Interviewer: The target is a DUF5659 domain-containing protein from the Parcubacteria group: MDKNKYFRTANFYAACYLFSRGLELVGINKDNPQKCEFVFIDIPEREILLAAFNFGKENSPEMMVDFRKAVLAIRTLKDKLYQP

The starting minibinder is: SFSPATQEEIEELKSQNPGEGVNFNPIVAVIQSIIEETGELTEEAFEKIDELLDAFEEILDKAEEEAAQ

In silico complex, binder last:
């Protein structure tokens, strides 16, 4: 696979944020069960979004998300972590 | 059930207007508090997170039902 096509993160909260902002989750890489990686289809906006999540101010506009999407993101990714 | 401090965080989130969107950071804070109370991302933590999410979905469902009236 072309690594520039995908973005991977082991950070559950960052993954939930990206999911809630509309990135498409491809799956979870569980080759290392102590460090599962969430795999997304990468997009140019990912750098700005992830920078806002990691380094932005707590109340920045980029941190505003649709509440139902946030709930869906957390439930979806949490459930996928438990799947064999 | 949640600690008193975590329950207060949950109630503040529930008081926001869900139609306006929410800041993702307080949601992370509540989930982190739940995980700290249970020690790690464990089955117990995930059950409490499910309880939280069920409560949020109930609020969102009621808000959508009222908007549709």

How does it sit?

Designer: All structures and outcomes here are computed, and none is measured. The binder's F24, in helix 2, nestles among target C16, Y17, F53, V65 and A70. Binder V22 and F24 form backbone hydrogen bonds with target V65 and M63. Helix 3 lays hydrophobic side chains against target F67, V71 and I74, and its acidic residues pair with target R68, R75 and K78.

Interviewer: Binder N25 hydrogen-bonds to target E58's backbone, F46 touches target K78 and Y82, D50 pairs with R75 and K78, and E64 with R68. How do N25K, F46L, D50Y and E64K together affect binding?

Designer: Predicted binding suffers badly, and no reliable pose emerges. Removing acids that face basic target residues may contribute.

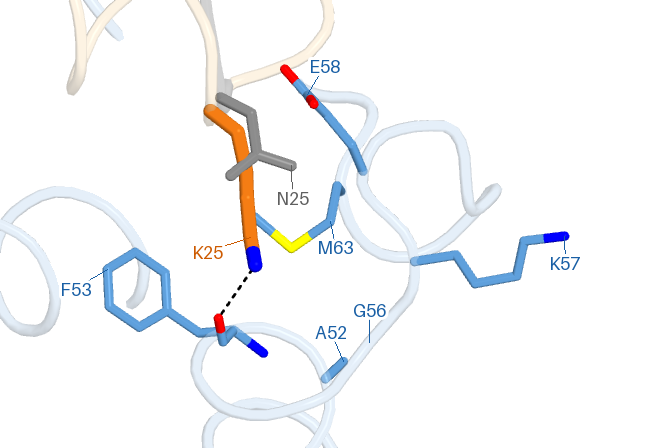
N25K near target E58 and M63, with the old side chain gray, the new orange and target residues blue. Throughout, dashed lines are the polar contacts of just the one model drawn; the description keeps to bonds found in a majority of the models.

Interviewer: In helix 2, V28 and I31 touch target Y13, and I31 also reaches I74. Do V28I and I31V improve, impair or maintain binding?

Designer: They likely maintain it, so the baseline stands. Binder I28 reaches both target residues, V31 keeps only I74, and I35 picks up Y13. One side chain's gain in bulk may offset the other's loss.

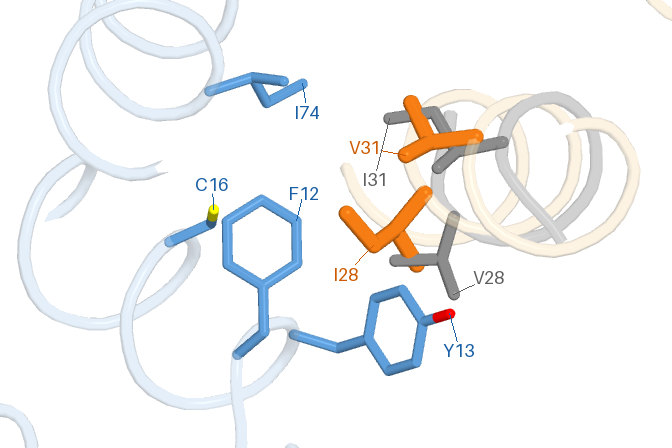
V28I and I31V beside target Y13 and I74.

Interviewer: Q32 touches target Y13, and F46 meets K78 and Y82. What do Q32K and F46K do to the complex?

Designer: They strengthen it in the prediction, making this the baseline. Binder K32 keeps Y13, K46 keeps Y82, and L41 gains Y82. Lysine's long stem can lie against a ring with its charge in water, which may suit both sites.

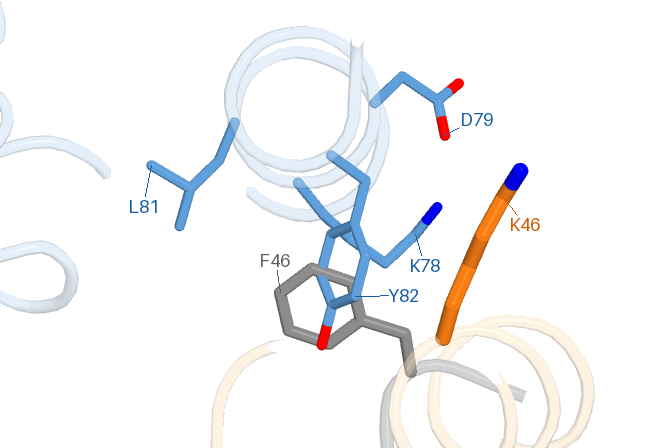
F46K near target K78 and Y82.

Interviewer: Loop residue N23 hydrogen-bonds to target E58's backbone and touches M64, while binder A63 has no steady contact. Will N23Y with A63V engage the target more strongly?

Designer: No, less strongly in the model. Y23 touches target N59 and M64, and binder V63 stays unengaged. Positions 23 and 25 both lose their hydrogen bonds to E58, a possible cost, though neither mutation is isolated.

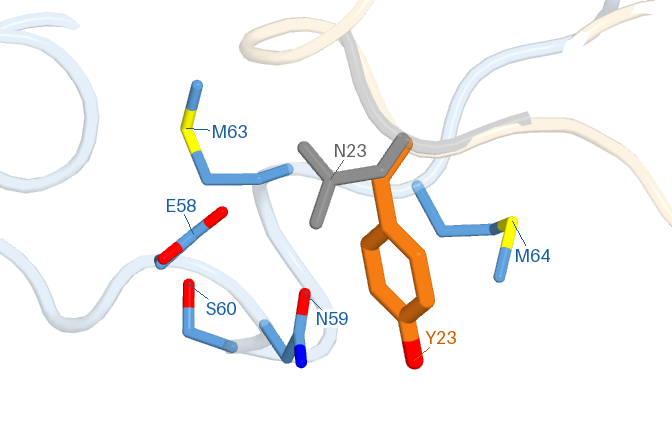
N23Y near target E58, N59 and M64.

Interviewer: With N23 back against target E58 and M64, and helix 3's F56 against F67 and V71, do N23S and F56I compromise recognition?

Designer: Yes, predicted recognition falls sharply. S23 keeps the hydrogen bond but loses M64, I56 keeps both partners, and some contacts appear elsewhere. The contacts hardly explain so large a drop.

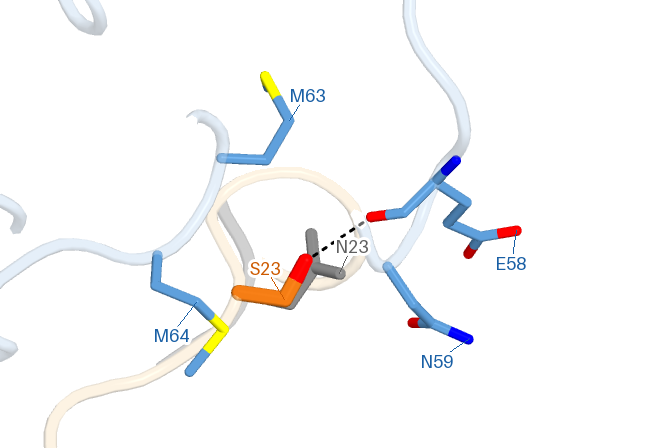
N23S near target E58 and M64.

Interviewer: N23 has those same partners, I31 touches target Y13 and I74, T42 grazes Y82, and E57 meets V71 and pairs with R75. What is the effect of N23Y, I31L, T42S and E57D?

Designer: Favourable: predicted binding improves, and all four join the baseline. Y23 spreads over target N59, M63 and M64, L31 keeps its partners, S42 makes a backbone hydrogen bond to Y82, and D57 holds R75. Binder V28 gains target F53, and I35 gains F12 and Y13. Broader packing may outweigh losses such as the N25 hydrogen bond and D50's bridge to R75. N23Y also featured in a weaker mutant, so context matters.

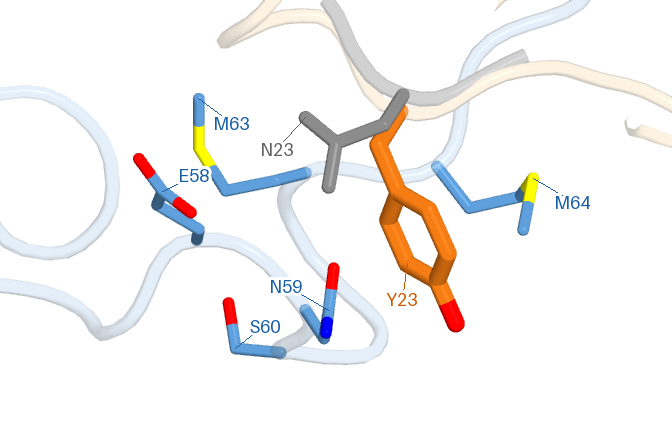
N23Y beside target N59, M63 and M64.

Interviewer: F24 occupies the pocket by target C16, Y17 and V65, and I27 touches F67. What do you estimate for F24E with I27A?

Designer: They likely impair binding severely, with no dependable placement. Burying a charge in a hydrophobic pocket is probably costly, and alanine offers F67 little.

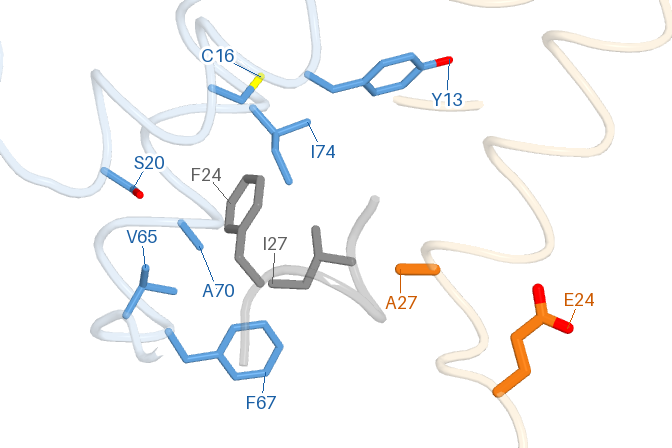
F24E and I27A overlaid on the baseline pose, near target C16, V65 and F67.

Interviewer: Besides those two positions, loop residue L41 touches target L81, and D50 pairs with K78. What do F24L, I27V, L41M and D50Y do to the complex?

Designer: They weaken it greatly in the prediction, leaving its arrangement uncertain. Smaller side chains may underfill the hydrophobic site, and tyrosine cannot form a salt bridge.

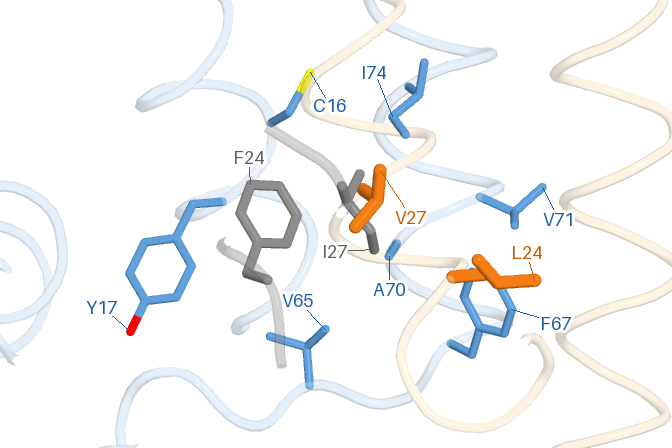
F24L and I27V overlaid on the baseline pose, near target Y17 and F67.

Interviewer: L31 touches target Y13 and I74, and binder L53 meets V71, I74 and R75. Will L31I with L53K bind more strongly?

Designer: No, far less strongly by prediction, and the pose is unresolved. The starting design accommodates I31, so I suspect the lysine, which brings positive charge to a hydrophobic patch beside target R75.

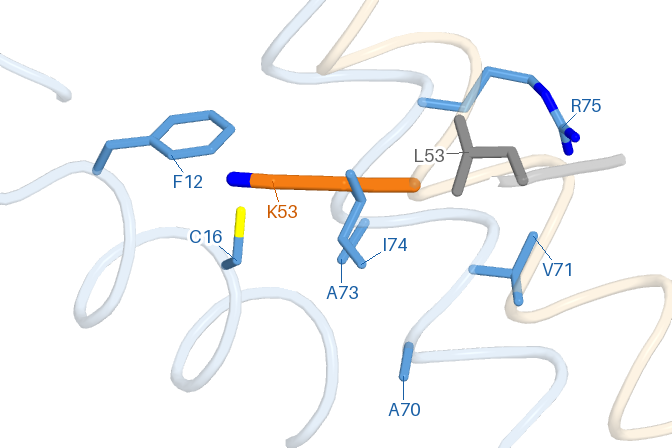
L53K overlaid on the baseline pose, near target V71, I74 and R75.

Interviewer: L31 lies against target Y13 and I74, and D57 pairs with R75. Do L31R and D57H compromise recognition?

Designer: Yes, heavily in the model, which finds no trustworthy pose. Arginine probably suits that nonpolar contact poorly, and histidine lacks the negative charge that complements R75.

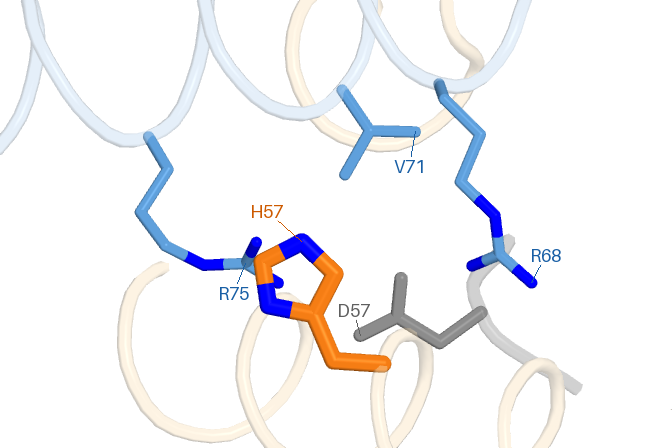
D57H overlaid on the baseline pose, near target R75.

Interviewer: F24 fills its pocket and N25 touches target E58. How would you characterise F24V with N25H?

Designer: Very unfavourable for predicted binding. V24 keeps its backbone hydrogen bond and touches target M63 but loses C16 and A70. H25 gains a hydrogen bond to target G56's backbone, which apparently cannot compensate for an underfilled pocket.

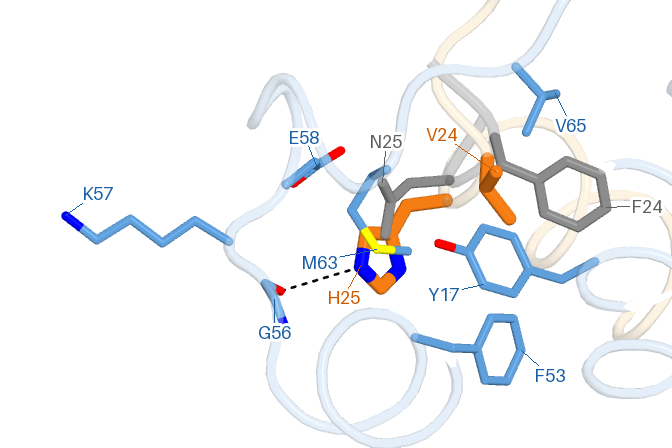
F24V and N25H near target Y17, G56 and M63.

Interviewer: L41 touches target L81, and helix 3's L60 meets F67 and R68. Do L41Y and L60W improve, impair or maintain binding?

Designer: They likely impair it greatly. Y41 adds target Y82, but W60 loses R68, binder I27 loses F67, and K46 loses a backbone hydrogen bond to Y82. The larger rings may disturb neighbouring packing.

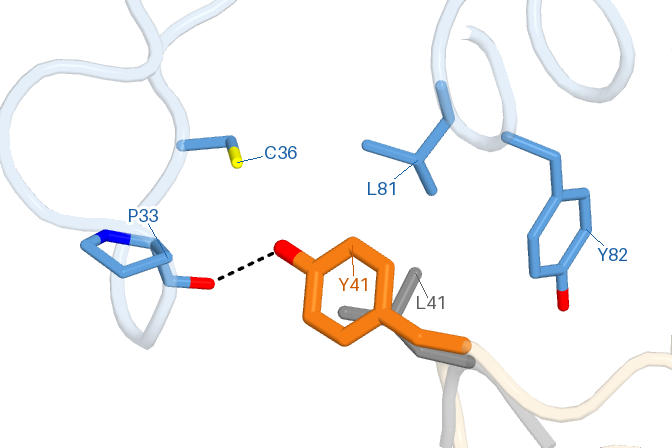
L41Y near target L81 and Y82.

Interviewer: Y23 covers target N59, M63 and M64, I27 touches F67, I35 meets F12 and Y13, and L41 meets L81. What do Y23W, I27P, I35F and L41D do?

Designer: They weaken the modelled complex drastically, and no clear pose remains. Proline may distort helix 2, and aspartate is a poor partner for target L81.

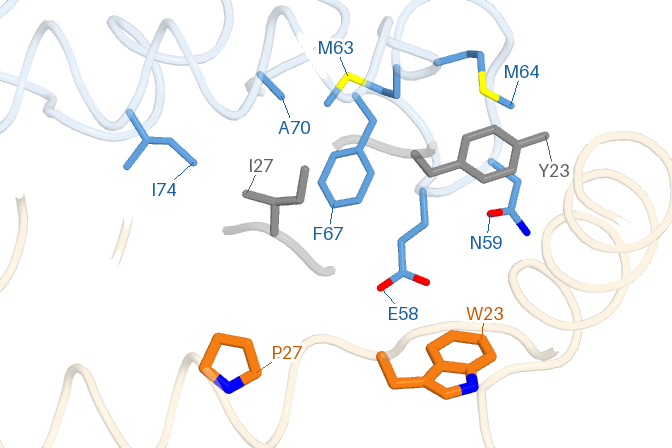
Y23W and I27P overlaid on the baseline pose, near target M64 and F67.

Interviewer: S42's backbone bonds to target Y82, and F56 touches F67 and V71. Will S42E with F56L engage more strongly?

Designer: No, much less strongly in the prediction, with the placement in doubt. Leucine may cover target F67 less well than a ring does.

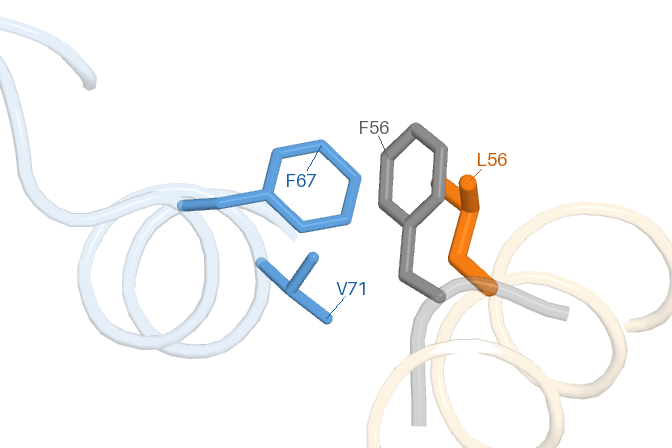
F56L near target F67 and V71.

Interviewer: V28 touches target Y13 and F53, and binder I59 touches F67. Do V28F and I59V compromise recognition?

Designer: Yes, predicted recognition is badly compromised, without a credible pose. Position 28 accepted isoleucine earlier, but a ring may crowd it.

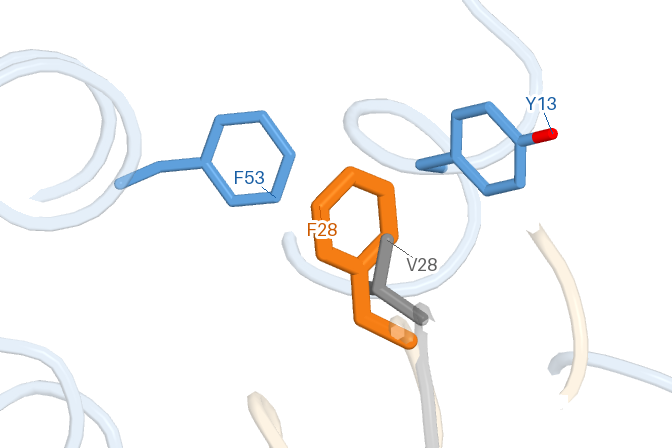
V28F near target Y13 and F53.

Interviewer: L31 meets target Y13 and I74, S42 bonds to Y82, and binder I59 and L60 touch F67, with L60 also reaching R68. What is the effect of L31F, S42Y, I59F and L60T?

Designer: Predicted binding suffers greatly, and the model cannot place the binder reliably. The added rings may overcrowd the interface, while threonine offers less hydrophobic surface.

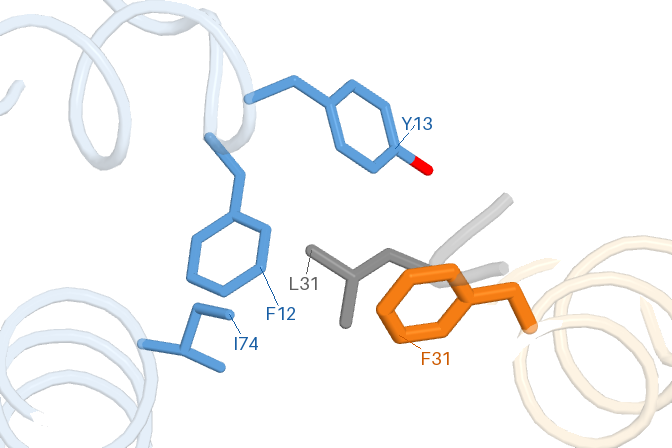
L31F overlaid on the baseline pose, near target Y13 and I74.

Interviewer: V22 bonds to target V65 and touches F67, L41 meets L81, D50 pairs with K78, and L53 meets V71, I74 and R75. Your estimate for V22I, L41H, D50Q and L53Y?

Designer: They likely impair binding severely, leaving no convincing pose. Glutamine gives up the charge pairing, and tyrosine may be too large at binder position 53.

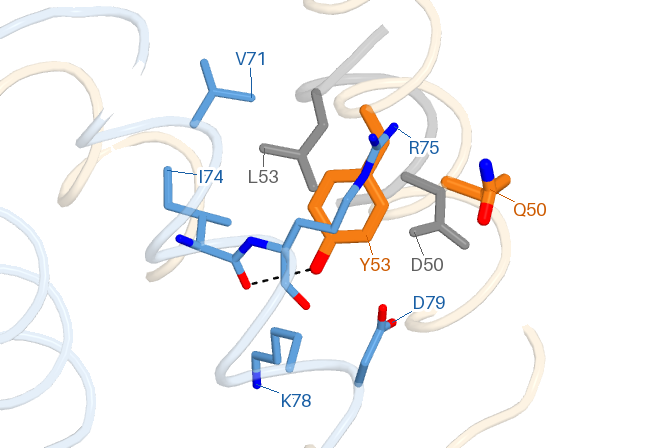
L53Y and D50Q near target I74, R75 and K78.

Interviewer: F56 touches target F67 and V71, and L60 touches F67 and R68. What do F56L and L60Y do to the complex?

Designer: They weaken it markedly in the model. Both keep their partners, but the binder shifts. Its L53 and D54 gain bonds to target R75, while P18 and I27 lose target F67 and V28 loses target F53. Moving the bulk along helix 3 seems to spoil the fit.

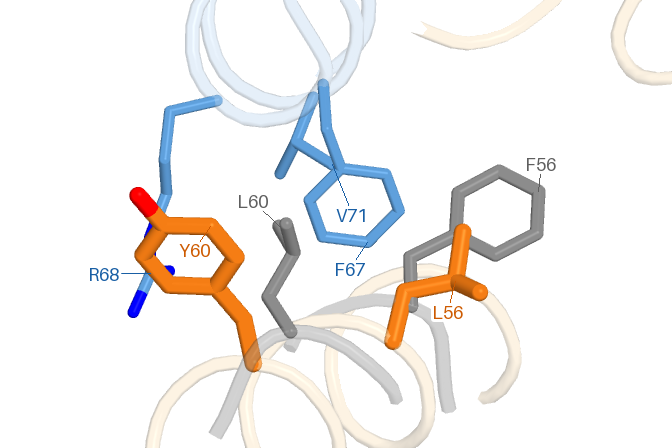
F56L and L60Y near target F67, R68 and V71.

Interviewer: Neither E9 in helix 1 nor A55 in helix 3 steadily touches the target. Will E9L with A55V engage it more strongly?

Designer: Yes, by prediction, and both enter the baseline. Neither makes steady contact, though binder L13 gains target F67 and I35 loses F12. Better packing within the binder is possible, but the contacts don't settle it.

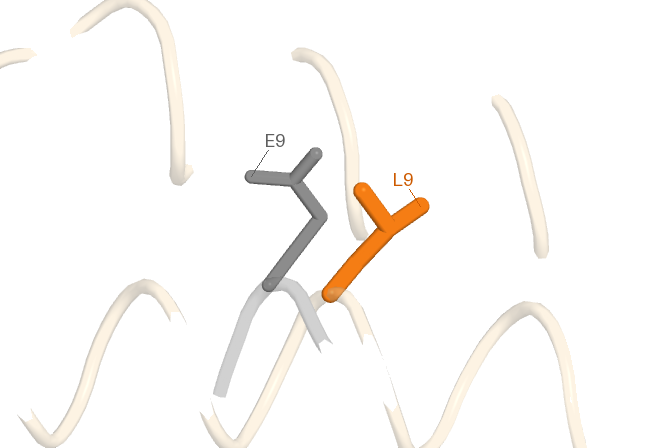
E9L, with no target residue close enough to draw.

Interviewer: Which design is best overall?

Designer: That mutant, carrying E9L, N23Y, I31L, Q32K, T42S, F46K, A55V and E57D. Its interface is confidently modelled, and its predicted binding is far better than the starting design's.

Its sequence is: SFSPATQELIEELKSQNPGEGVYFNPIVAVLKSIIEETGELSEEAKEKIDELLDVFDEILDKAEEEAAQ

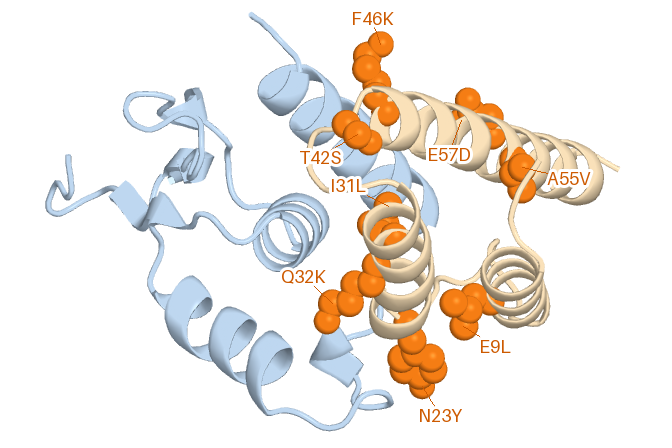
The final complex, target pale blue and binder pale orange, with changed side chains as orange spheres.

Interviewer: What does this target want from a binder?

Designer: The predictions favour phenylalanine at binder position 24, filling the pocket by target C16, Y17 and A70, with backbone hydrogen bonds to target M63 and V65. Around target F67, V71 and I74, they favour binder F56 with aliphatic I27, L53, I59 and L60. Medium aliphatic side chains at 28 and 31 suit target Y13, and acids at 50 and 57 complement target K78 and R75. Binder L41, S42 and K46 hold the edge at target L81 and Y82.

They disfavour charges in the hydrophobic patch, smaller residues at 24 or 56, rings replacing its aliphatic side chains, and proline in helix 2. Since every mutant combines mutations, these preferences remain inferences.